The target is a flavodoxin family protein from Clostridia.

Target sequence: MVHILGLCASPRREGATDYALRMALEGAQGVSEEIETSMVTLAGKRIAPCTDCKACIRSHSWCVIPDDMRTLVEQLDRADGILVASPVYCMGPTPQLSAFCSRLRAIRDCFPGLLRGKFLAALAVGGTRNGGQETTVAAIHNLFGIRGMNLVTNEPREYMGGRVWSDDAGAEGAQRDTLGMAGAVSLGRRLAETTLIYSYGKQVWAQRQETTNP

Starting nanobody, numbered sequentially along the chain: EVQLVESGGGLVQPGGSLRLSCAASGFTFDFLPMSWVRQAPGKGLEWVATISVGTLNIYYVDSVKGRFTISRDNAKKSLYLQMNSLRAEDTAVYYCARSDRFSYRRARGLDFDHRGQGTLVTVSS

Computed backbone of the complex, before any changes:
């Protein structure tokens, strides 16, 4: 069983980004019965930005800020592939996603490898056609790729990730973007397919390492 | 308040057709997979069909494949079941059901948090 997790970085519940992410997860789910999908949202979560207090470094343990980060990180840990979706805020992802990513410092310094080798795909939803979706996708790639994740891009004609236009009309606006929705679906399909193929190869690779590690 | 109201049931002869409808309110219908489940007289619930949010993933129990078609209209917040080539064993109360989470594997069963009061379908000579 391969698990694909959608992370919705929108501050609003059930908006355009949430809907587009669900469509991408439909694409992922359609790949195989071996794929299971789930979704979490940052909306309504308490996620303070890192304060650079260094407590996690000194104690070699998780961050001392008592908010929703630990639960969310545990959900990411259970996934084999992660699809991150954000609305476009000033040509980049939401402040909520940036705060979330700042808190992943504890993974790097105290729990190395927690995200390493997992697959990442990125999806952005903007109110304007060609209005920062691609720069937002690139920022998501940087924010998560630094953790040793493997990037999964879209089909050649769909470029690097999901690029959705909502016309500022919420989920109904995203639904009307037939090209954007097709791109979201194809991105989810590629993420799940890549993750599934990798899971088979990883099993074979581990077996071969056993012959050299008695 | 979550409400699911089924309609379209009735008495039909074997080989006939019926179209069931489900009107949804009190939740964001567009964001959830939806299912039909049924309960034959004196029997437990049986999952019949599930349709995904974007309609890309559609599943049926084997006994109705090729005869039943599930569909949805997100603008009207409505779920449908077109039942063709009806058989006596299709006699049941049919319920519209909502999954409480985004998991299509779980939505293909009886793992739901709300259903309506049902509509009776009787297939009899």
């Amino acid at each position: 069983m391969v698990h694909i997790l959608g992370l919705c970085a929108s501050p609003r519940r059930e908006g355009a980004t949430d809907y587009a992410l669900r469509m991408a997860l439909e694409g992922a789910q359609g790949v195989s019965e071996e794929i299971e999908t789930s979704m979490v949202t940052l909306a309504g979560k308490r996620i303070a930005p890192c304060t650079d207090c260094k407590a996690c470094i000194r104690s070699h343990s998780w961050c001392v800020i008592p908010d929703d980060m630990r639960t969310l990180v545990e959900q990411l840990d259970r996934a084999d592939g992660i699809l991150v979706a954000s609305p476009v805020y000033c040509m980049g992802p939401t402040p909520q996603l940036s705060a979330f990513c700042s808190r992943l410092r504890a993974i790097r310094d105290c729990f190395p490898g927690l995200l390493r080798g997992k697959f990442l795909a990125a999806l952005a939803v903007g109110g304007t056609r060609n209005g920062g979706q691609e720069t937002t996708v690139a920022a998501i790639h940087n924010l998560f790729g630094i953790r040793g994740m493997n990037l999964v891009t879209n089909e050649p004609r769909e470029y690097m990730g999901g690029r959705v236009w909502s016309d500022d009309a919420g989920a109904e606006g995203a639904q009307r973007d037939t090209l954007g929705m097709a791109g979201a679906v194809s991105l989810g399909r590629r993420l799940a397919e890549t993750t599934l193929i990798y899971s088979y190869g990883k099993q074979v690779w581990a077996q071969r390492q056993e012959t050299t590690n008695p | 308040e979550v409400q699911l109201v089924e309609s379209g049931g009735g008495l039909v002869q074997p080989g006939g057709s019926l179209r069931l409808s489900c009107a949804a309110s009190g939740f964001t219908f567009d964001f959830l997979p939806m299912s039909w489940v049924r309960q034959a007289p004196g029997k437990g619930l049986e999952w019949v069909a599930t349709i995904s949010v974007g309609t890309l993933n559609i599943y049926y129990v084997d006994s109705v494949k090729g005869r039943f078609t599930i569909s949805r209209d997100n603008a009207k917040k409505s779920l449908y079941l077109q039942m063709n080539s009806l058989r006596a064993e299709d006699t049941a109360v049919y319920y519209c059901a909502r999954s409480d989470r985004f998991s299509y594997r779980r939505a293909r069963g009886l793992d739901f948090d709300h259903r309506g009061q049902g509509t009776l379908v009787t297939v009899s000579s």

All structures and binding effects described here are computational predictions, not experimental measurements.

What happens when the nanobody receives T55V and Y104R together? Its Thr55 in CDR2 only grazes target Glu26, while Tyr104 in CDR3 hydrogen-bonds to that glutamate and rests against both it and target Gln29.

Prediction: The mutant ranks far worse than the starting design, which remains the current lead. No reliable binding arrangement emerges. Losing the tyrosine's contacts may matter, but the two mutations cannot be separated.

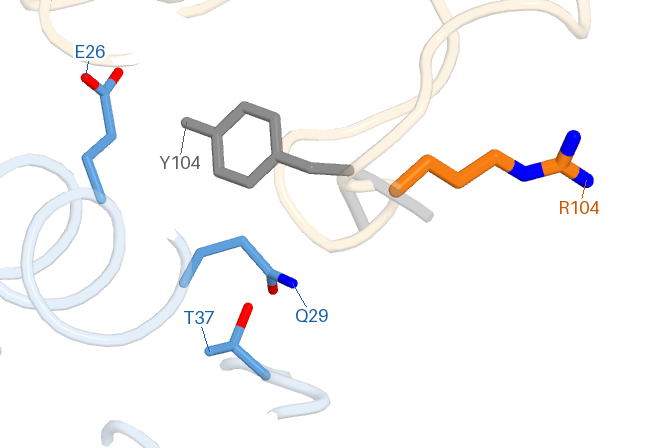
Y104R near target Glu26, Gln29 and Thr37, with the old side chain gray, the new one orange and target residues blue. These views use one predicted model apiece and draw its polar contacts as dashes; some don't hold up in repeat predictions, and the text doesn't count them.

How does S52L fare? The binder's Ser52, in CDR2, sits against target Glu26 and hydrogen-bonds to it.

Prediction: Predicted binding is much weaker, and the nanobody cannot be placed with confidence. Leucine lacks the hydroxyl and probably crowds the carboxylate with a nonpolar group.

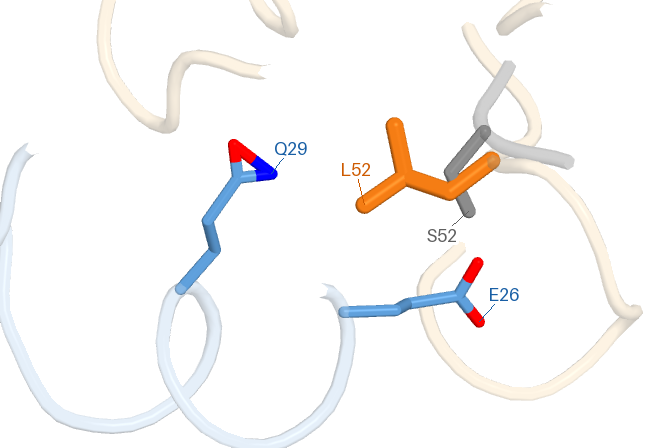
S52L beside target Glu26 and Gln29.

What about S52K, which replaces the same serine with a positive charge near target Glu26?

Prediction: This also ranks far worse, with no dependable model of the complex. Lysine could pair with glutamate in principle, so the two results suggest that the position needs a short side chain.

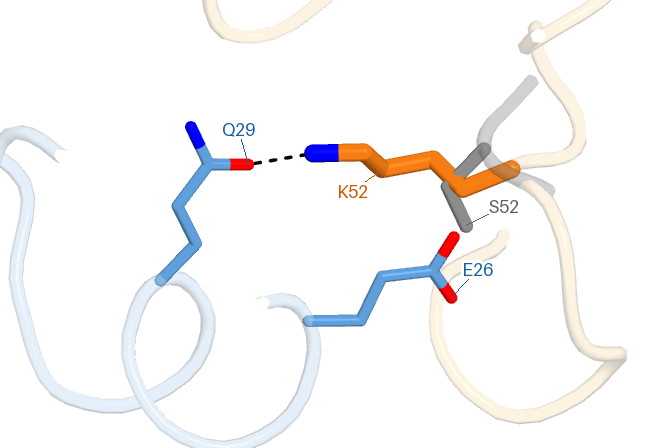
S52K beside target Glu26 and Gln29.

What do T55S and N57K do together? Binder Thr55 brushes target Glu26, and binder Asn57 hydrogen-bonds to that residue's backbone.

Prediction: The pair is predicted to be strongly deleterious, leaving the new contacts uncertain. The asparagine's hydrogen bond is a plausible loss, though this mutant does not isolate it.

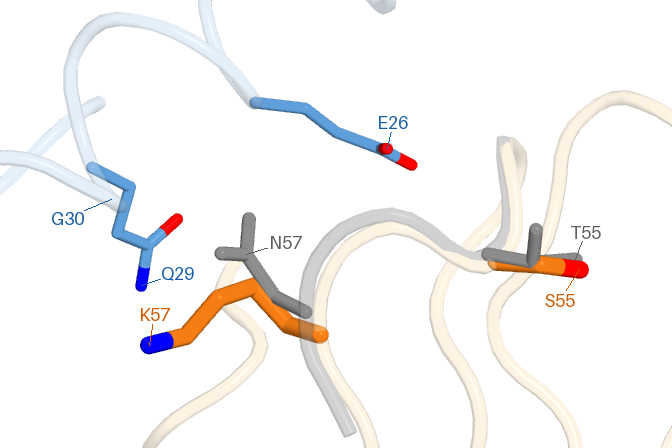
N57K and T55S with target Glu26, Gln29 and Gly30.

How does V53Y compare? Binder Val53 leans on target Tyr19 and uses its backbone to hydrogen-bond to target Glu26.

Prediction: The mutant is expected to be a much weaker binder, and its placement is unresolved. The large ring may displace CDR2 from the glutamate.

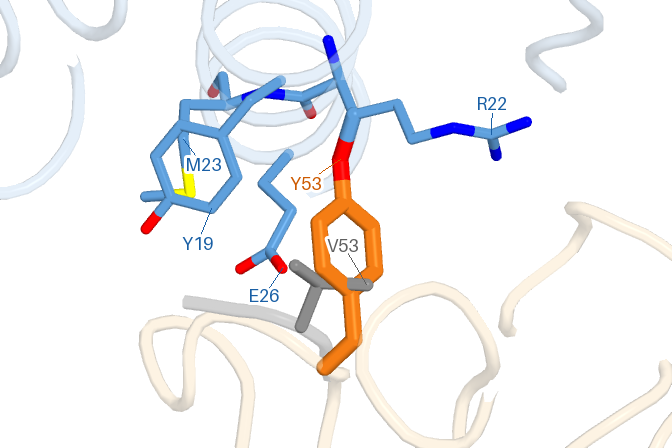
V53Y among target Tyr19, Arg22, Met23 and Glu26.

What is the effect of L56G? Binder Leu56 makes nonpolar contact with target Val185, and its backbone hydrogen-bonds to target Glu26.

Prediction: It ranks far worse and yields no trustworthy complex. Glycine removes the nonpolar side chain and probably makes the loop more flexible.

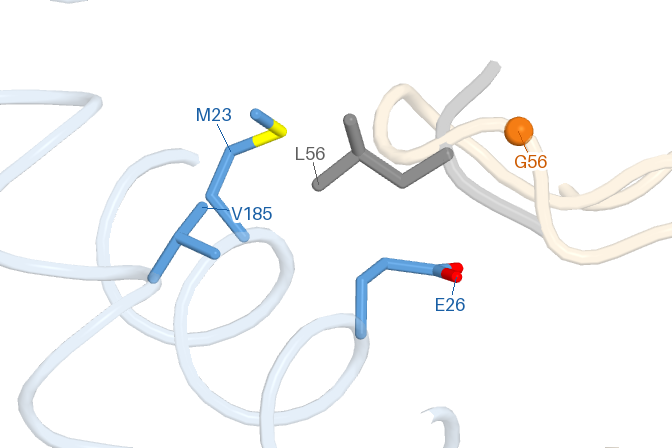
L56G near target Met23, Glu26 and Val185.

What follows from F31S with F102K? The binder's Phe31, in CDR1, nestles among target Glu14, Asp18, Tyr19, Arg22 and Ala171, with a backbone hydrogen bond to Arg22. Binder Phe102 lies against target Arg22 and Leu25.

Prediction: Predicted binding is far weaker, with no clear bound position. Trading two aromatic rings for polar groups probably sacrifices packing, but either mutation could be responsible.

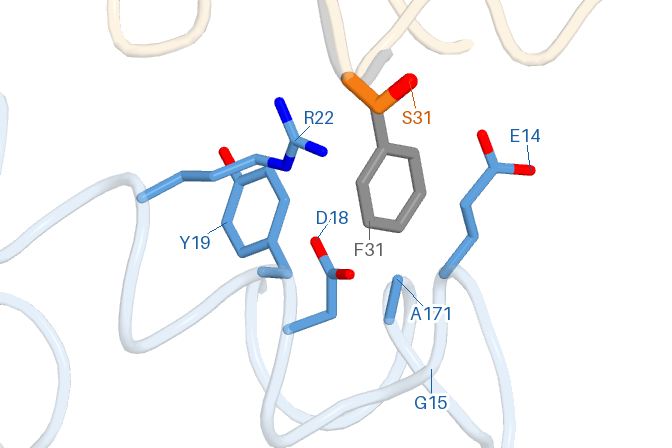
F31S laid onto the current lead's pose, near target Glu14, Tyr19, Arg22 and Ala171.

What if F102M alone replaces the ring that meets target Arg22 and Leu25?

Prediction: The mutation is predicted to be neutral and is not kept. Met102 only skims target Met39 and Val40, so the original ring contacts appear dispensable.

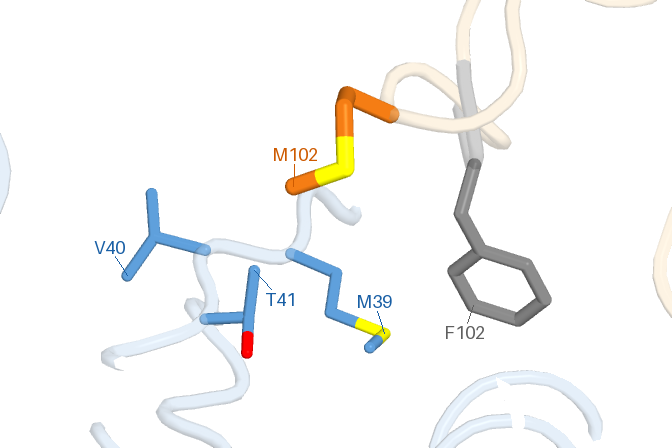
F102M near target Met39, Val40 and Thr41, with the old binder laid onto the new pose.

How does N57K behave by itself, replacing the amide that bonds to the backbone of target Glu26?

Prediction: It ranks far worse, without a reliable placement. This mutation is therefore enough to account for the result of its earlier pairing with T55S. Lysine probably cannot reproduce the shorter amide's geometry.

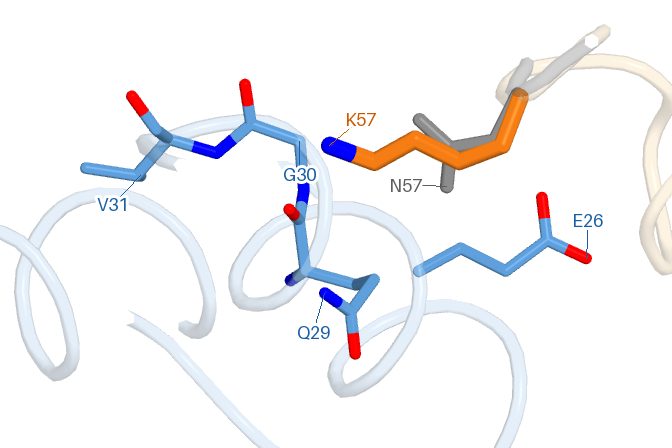
N57K laid onto the current lead's pose, near target Glu26, Gln29, Gly30 and Val31.

And if F31E accompanies N57K? The binder then changes both its ring beside target Tyr19 and Arg22 and its link to the target's Glu26 backbone.

Prediction: A much weaker binder is expected, and its contacts are unresolved. Target Glu14 and Asp18 might repel the new glutamate, but N57K already carries a large penalty alone.

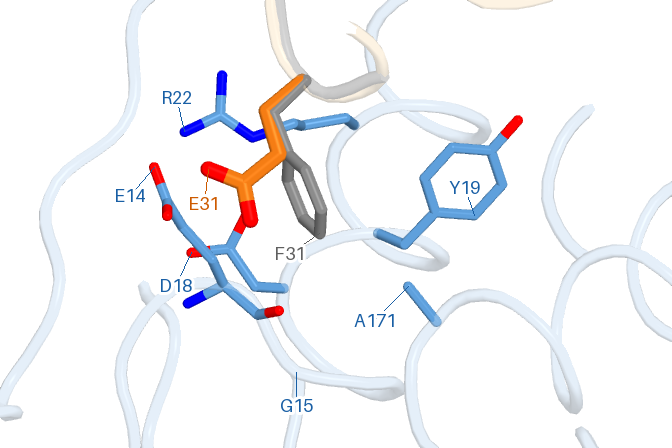
F31E laid onto the current lead's pose, near target Glu14, Asp18, Tyr19 and Arg22.

What does Y104P do? The binder's tyrosine hydrogen-bonds to target Glu26 and also contacts Gln29.

Prediction: The mutant ranks worse, and no convincing complex forms in the model. Proline removes the ring and the backbone NH, and may also bend CDR3 unfavorably.

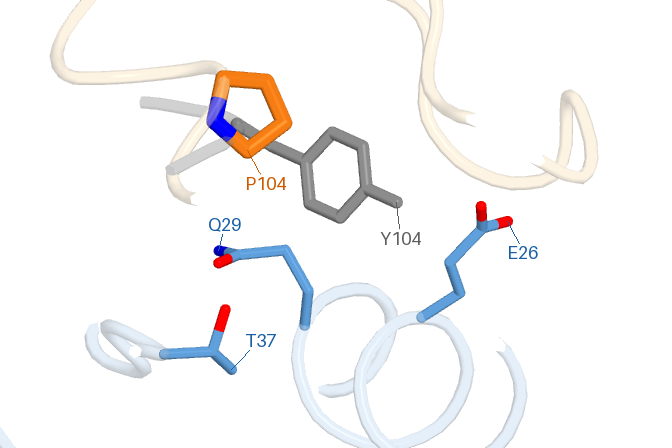
Y104P near target Glu26, Gln29 and Thr37.

Where does N57G fall, with glycine in place of the side chain that reaches the target's Glu26 backbone?

Prediction: It is predicted to be strongly deleterious, with an uncertain binding position. Since both lysine and glycine fare poorly, the asparagine's hydrogen bond probably matters.

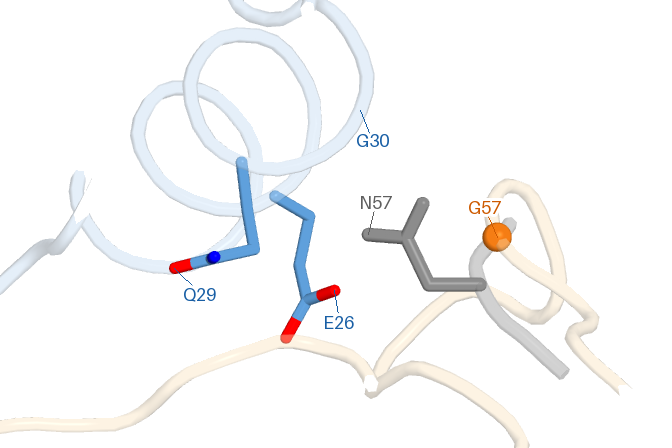
N57G near target Glu26, Gln29 and Gly30.

What comes of pairing F31L with R108Q? Binder Phe31 covers the patch around target Tyr19, while binder Arg108 forms a salt bridge with target Glu33.

Prediction: Predicted binding is much weaker, and new contacts cannot be assigned. Reduced packing, the lost charge or both may be the cause.

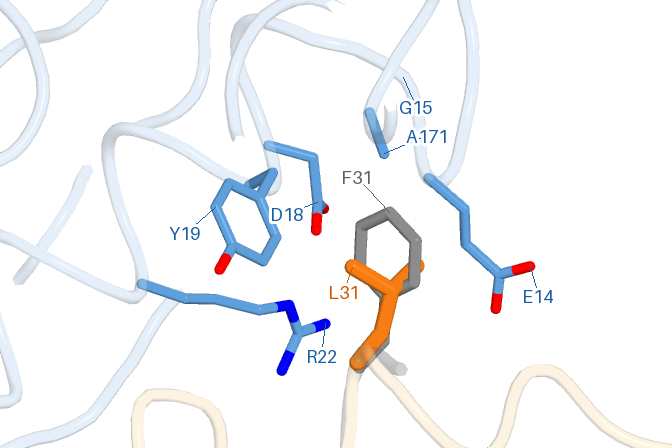
F31L among target Glu14, Asp18, Tyr19, Arg22 and Ala171.

How does L32Y fare? Leu32, in the binder's CDR1, has no consistent contact with the target.

Prediction: The mutant ranks better and becomes the current lead. Tyr32 merely grazes target Glu14, but binder Arg101 now rests against that residue and forms a salt bridge with target Asp18. It also approaches the target's like-charged Arg22, and binder Tyr104 stops packing against target Glu26. The benefit may be indirect, through repositioning of CDR3.

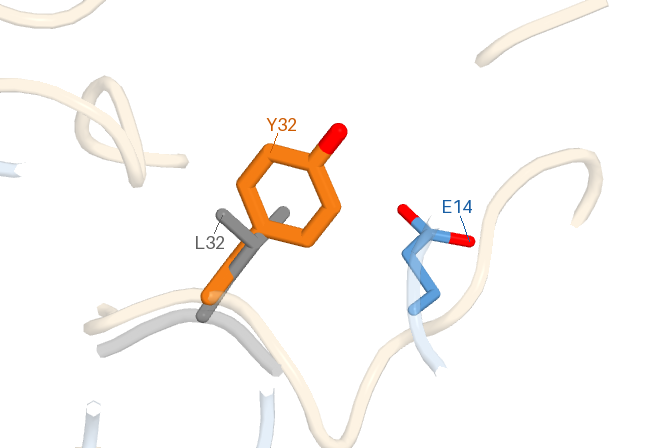
L32Y beside target Glu14.

With Tyr32 in place, what does V53S do? The binder's valine touches target Tyr19, and its backbone bonds to target Glu26.

Prediction: The mutation is predicted to be beneficial and is carried forward. Ser53 keeps the backbone bond and adds a side-chain hydrogen bond to Glu26, while binder Arg106 gains contact with target Ser32. A small hydroxyl-bearing residue seems to fit where bulky tyrosine does not.

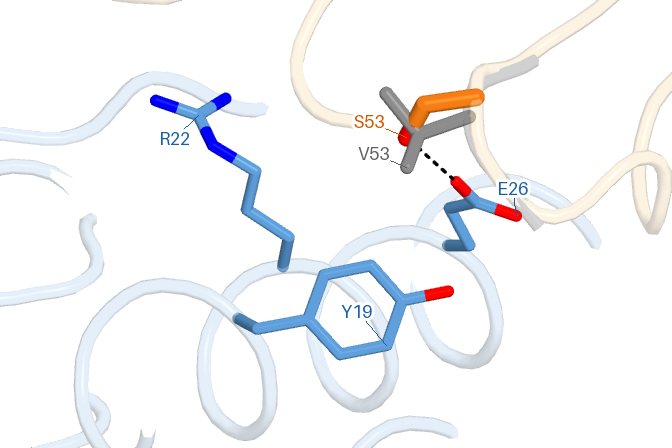
V53S with target Tyr19, Arg22 and Glu26.

What happens with F31L and G54L? In the current lead, Phe31 contacts target Glu14, Asp18, Tyr19, Arg22 and Ala171, and the backbone of binder Gly54 bonds to target Glu26.

Prediction: This mutant ranks far worse. Leu31 reaches only target Glu14 and Arg22, while Leu54 keeps the backbone bond and presses against target Tyr19, Arg22, Met23 and Glu26. Binder Asp30 gains a backbone bond to target Arg22, but binder Thr28 lets go of target Glu14 and binder Arg101 no longer packs there. A loosened CDR1 may outweigh the additions, though neither mutation is isolated.

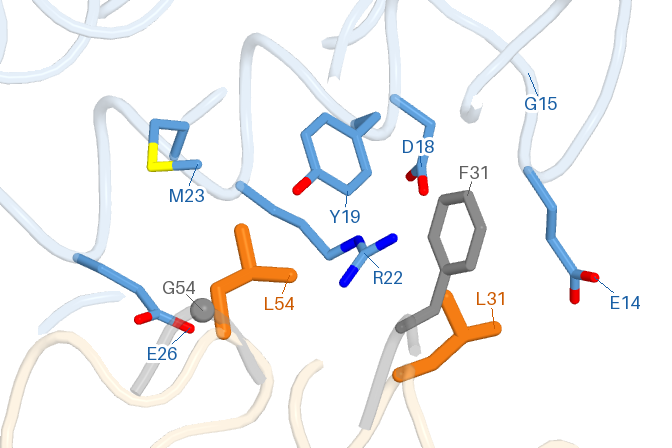
F31L and G54L with target Glu14, Tyr19, Arg22, Met23 and Glu26.

How do L56Y and S103F compare with the current lead? Binder Leu56 now lies against target Met23, Glu26 and Val185, while binder Ser103 lightly brushes target Thr37 and Ser38.

Prediction: The mutant is expected to be a stronger binder, and both mutations are kept. Tyr56 retains the leucine's partners and makes a backbone hydrogen bond to Glu26, and Phe103 settles against target His3 and Glu36. The binder loses the Ser53 side-chain bond and the Arg106 contact with target Ser32. Broader aromatic packing may compensate, but the credit cannot be divided.

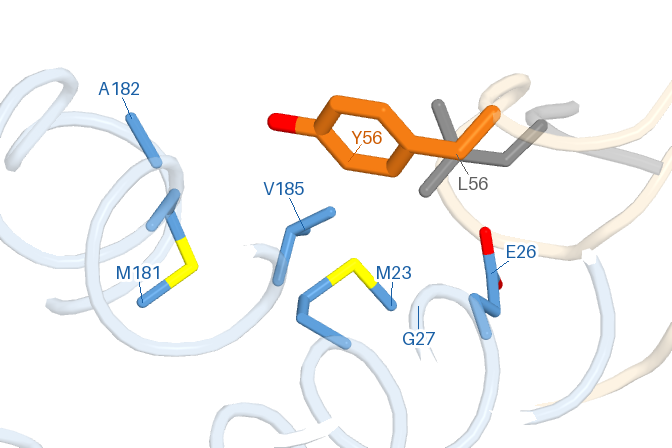
L56Y among target Met23, Glu26, Met181 and Val185.

What is the effect of R101I? Binder Arg101 forms salt bridges with target Glu14 and Asp18 and lies against Glu14 and the like-charged Arg22, to which its backbone hydrogen-bonds.

Prediction: Predicted binding is far weaker. Ile101 keeps only the packing against Arg22. Binder Phe102 trades its backbone bond with target Met39 for packing, and binder Arg108 gains a salt bridge to target Glu33. Losing the positive charge at the acidic patch is the likely cause.

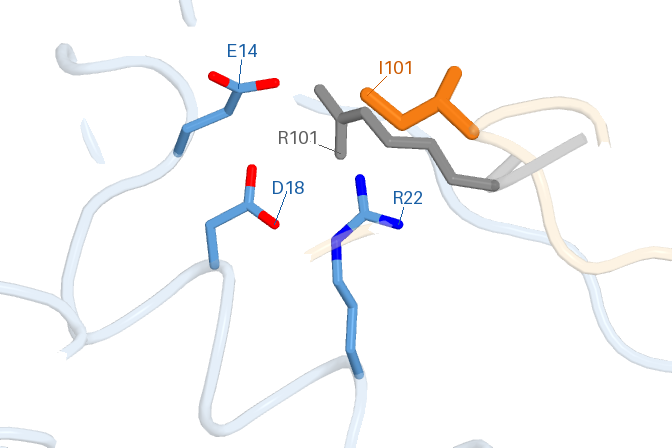
R101I with target Glu14, Asp18 and Arg22.

The best design carries L32Y, V53S, L56Y and S103F. It ranks far better than the start, and its interface is predicted with moderate confidence.

Final sequence: EVQLVESGGGLVQPGGSLRLSCAASGFTFDFYPMSWVRQAPGKGLEWVATISSGTYNIYYVDSVKGRFTISRDNAKKSLYLQMNSLRAEDTAVYYCARSDRFFYRRARGLDFDHRGQGTLVTVSS

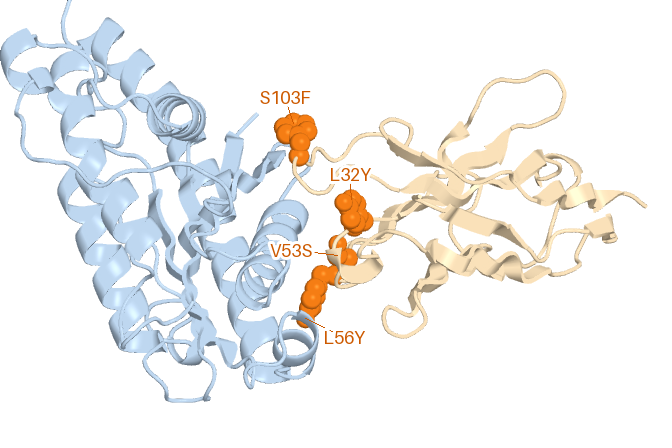
The final complex, with the target pale blue, the binder pale orange and side chains that differ from the start as orange spheres.

The predictions favor a binder whose CDR2 wraps around target Glu26 with backbone hydrogen bonds, supported by serines at 52 and 53 and asparagine at 57. They favor Phe31 on the patch around target Tyr19, a large side chain at binder position 56 over target Met23 and Val185, and positively charged Arg101 facing target Glu14 and Asp18, perhaps helped by binder Tyr32. In CDR3, Phe103 meets target His3 and Glu36, although its benefit is seen only together with Tyr56, and the backbones of binder positions 102 and 104 pair with target Met39 and Thr37.

They disfavor bulky residues at binder positions 52 and 53, glycine at 56, lysine or glycine at 57, proline at 104 and nonpolar isoleucine at 101. Replacing Phe31 also looks risky, though it is only ever changed alongside another residue.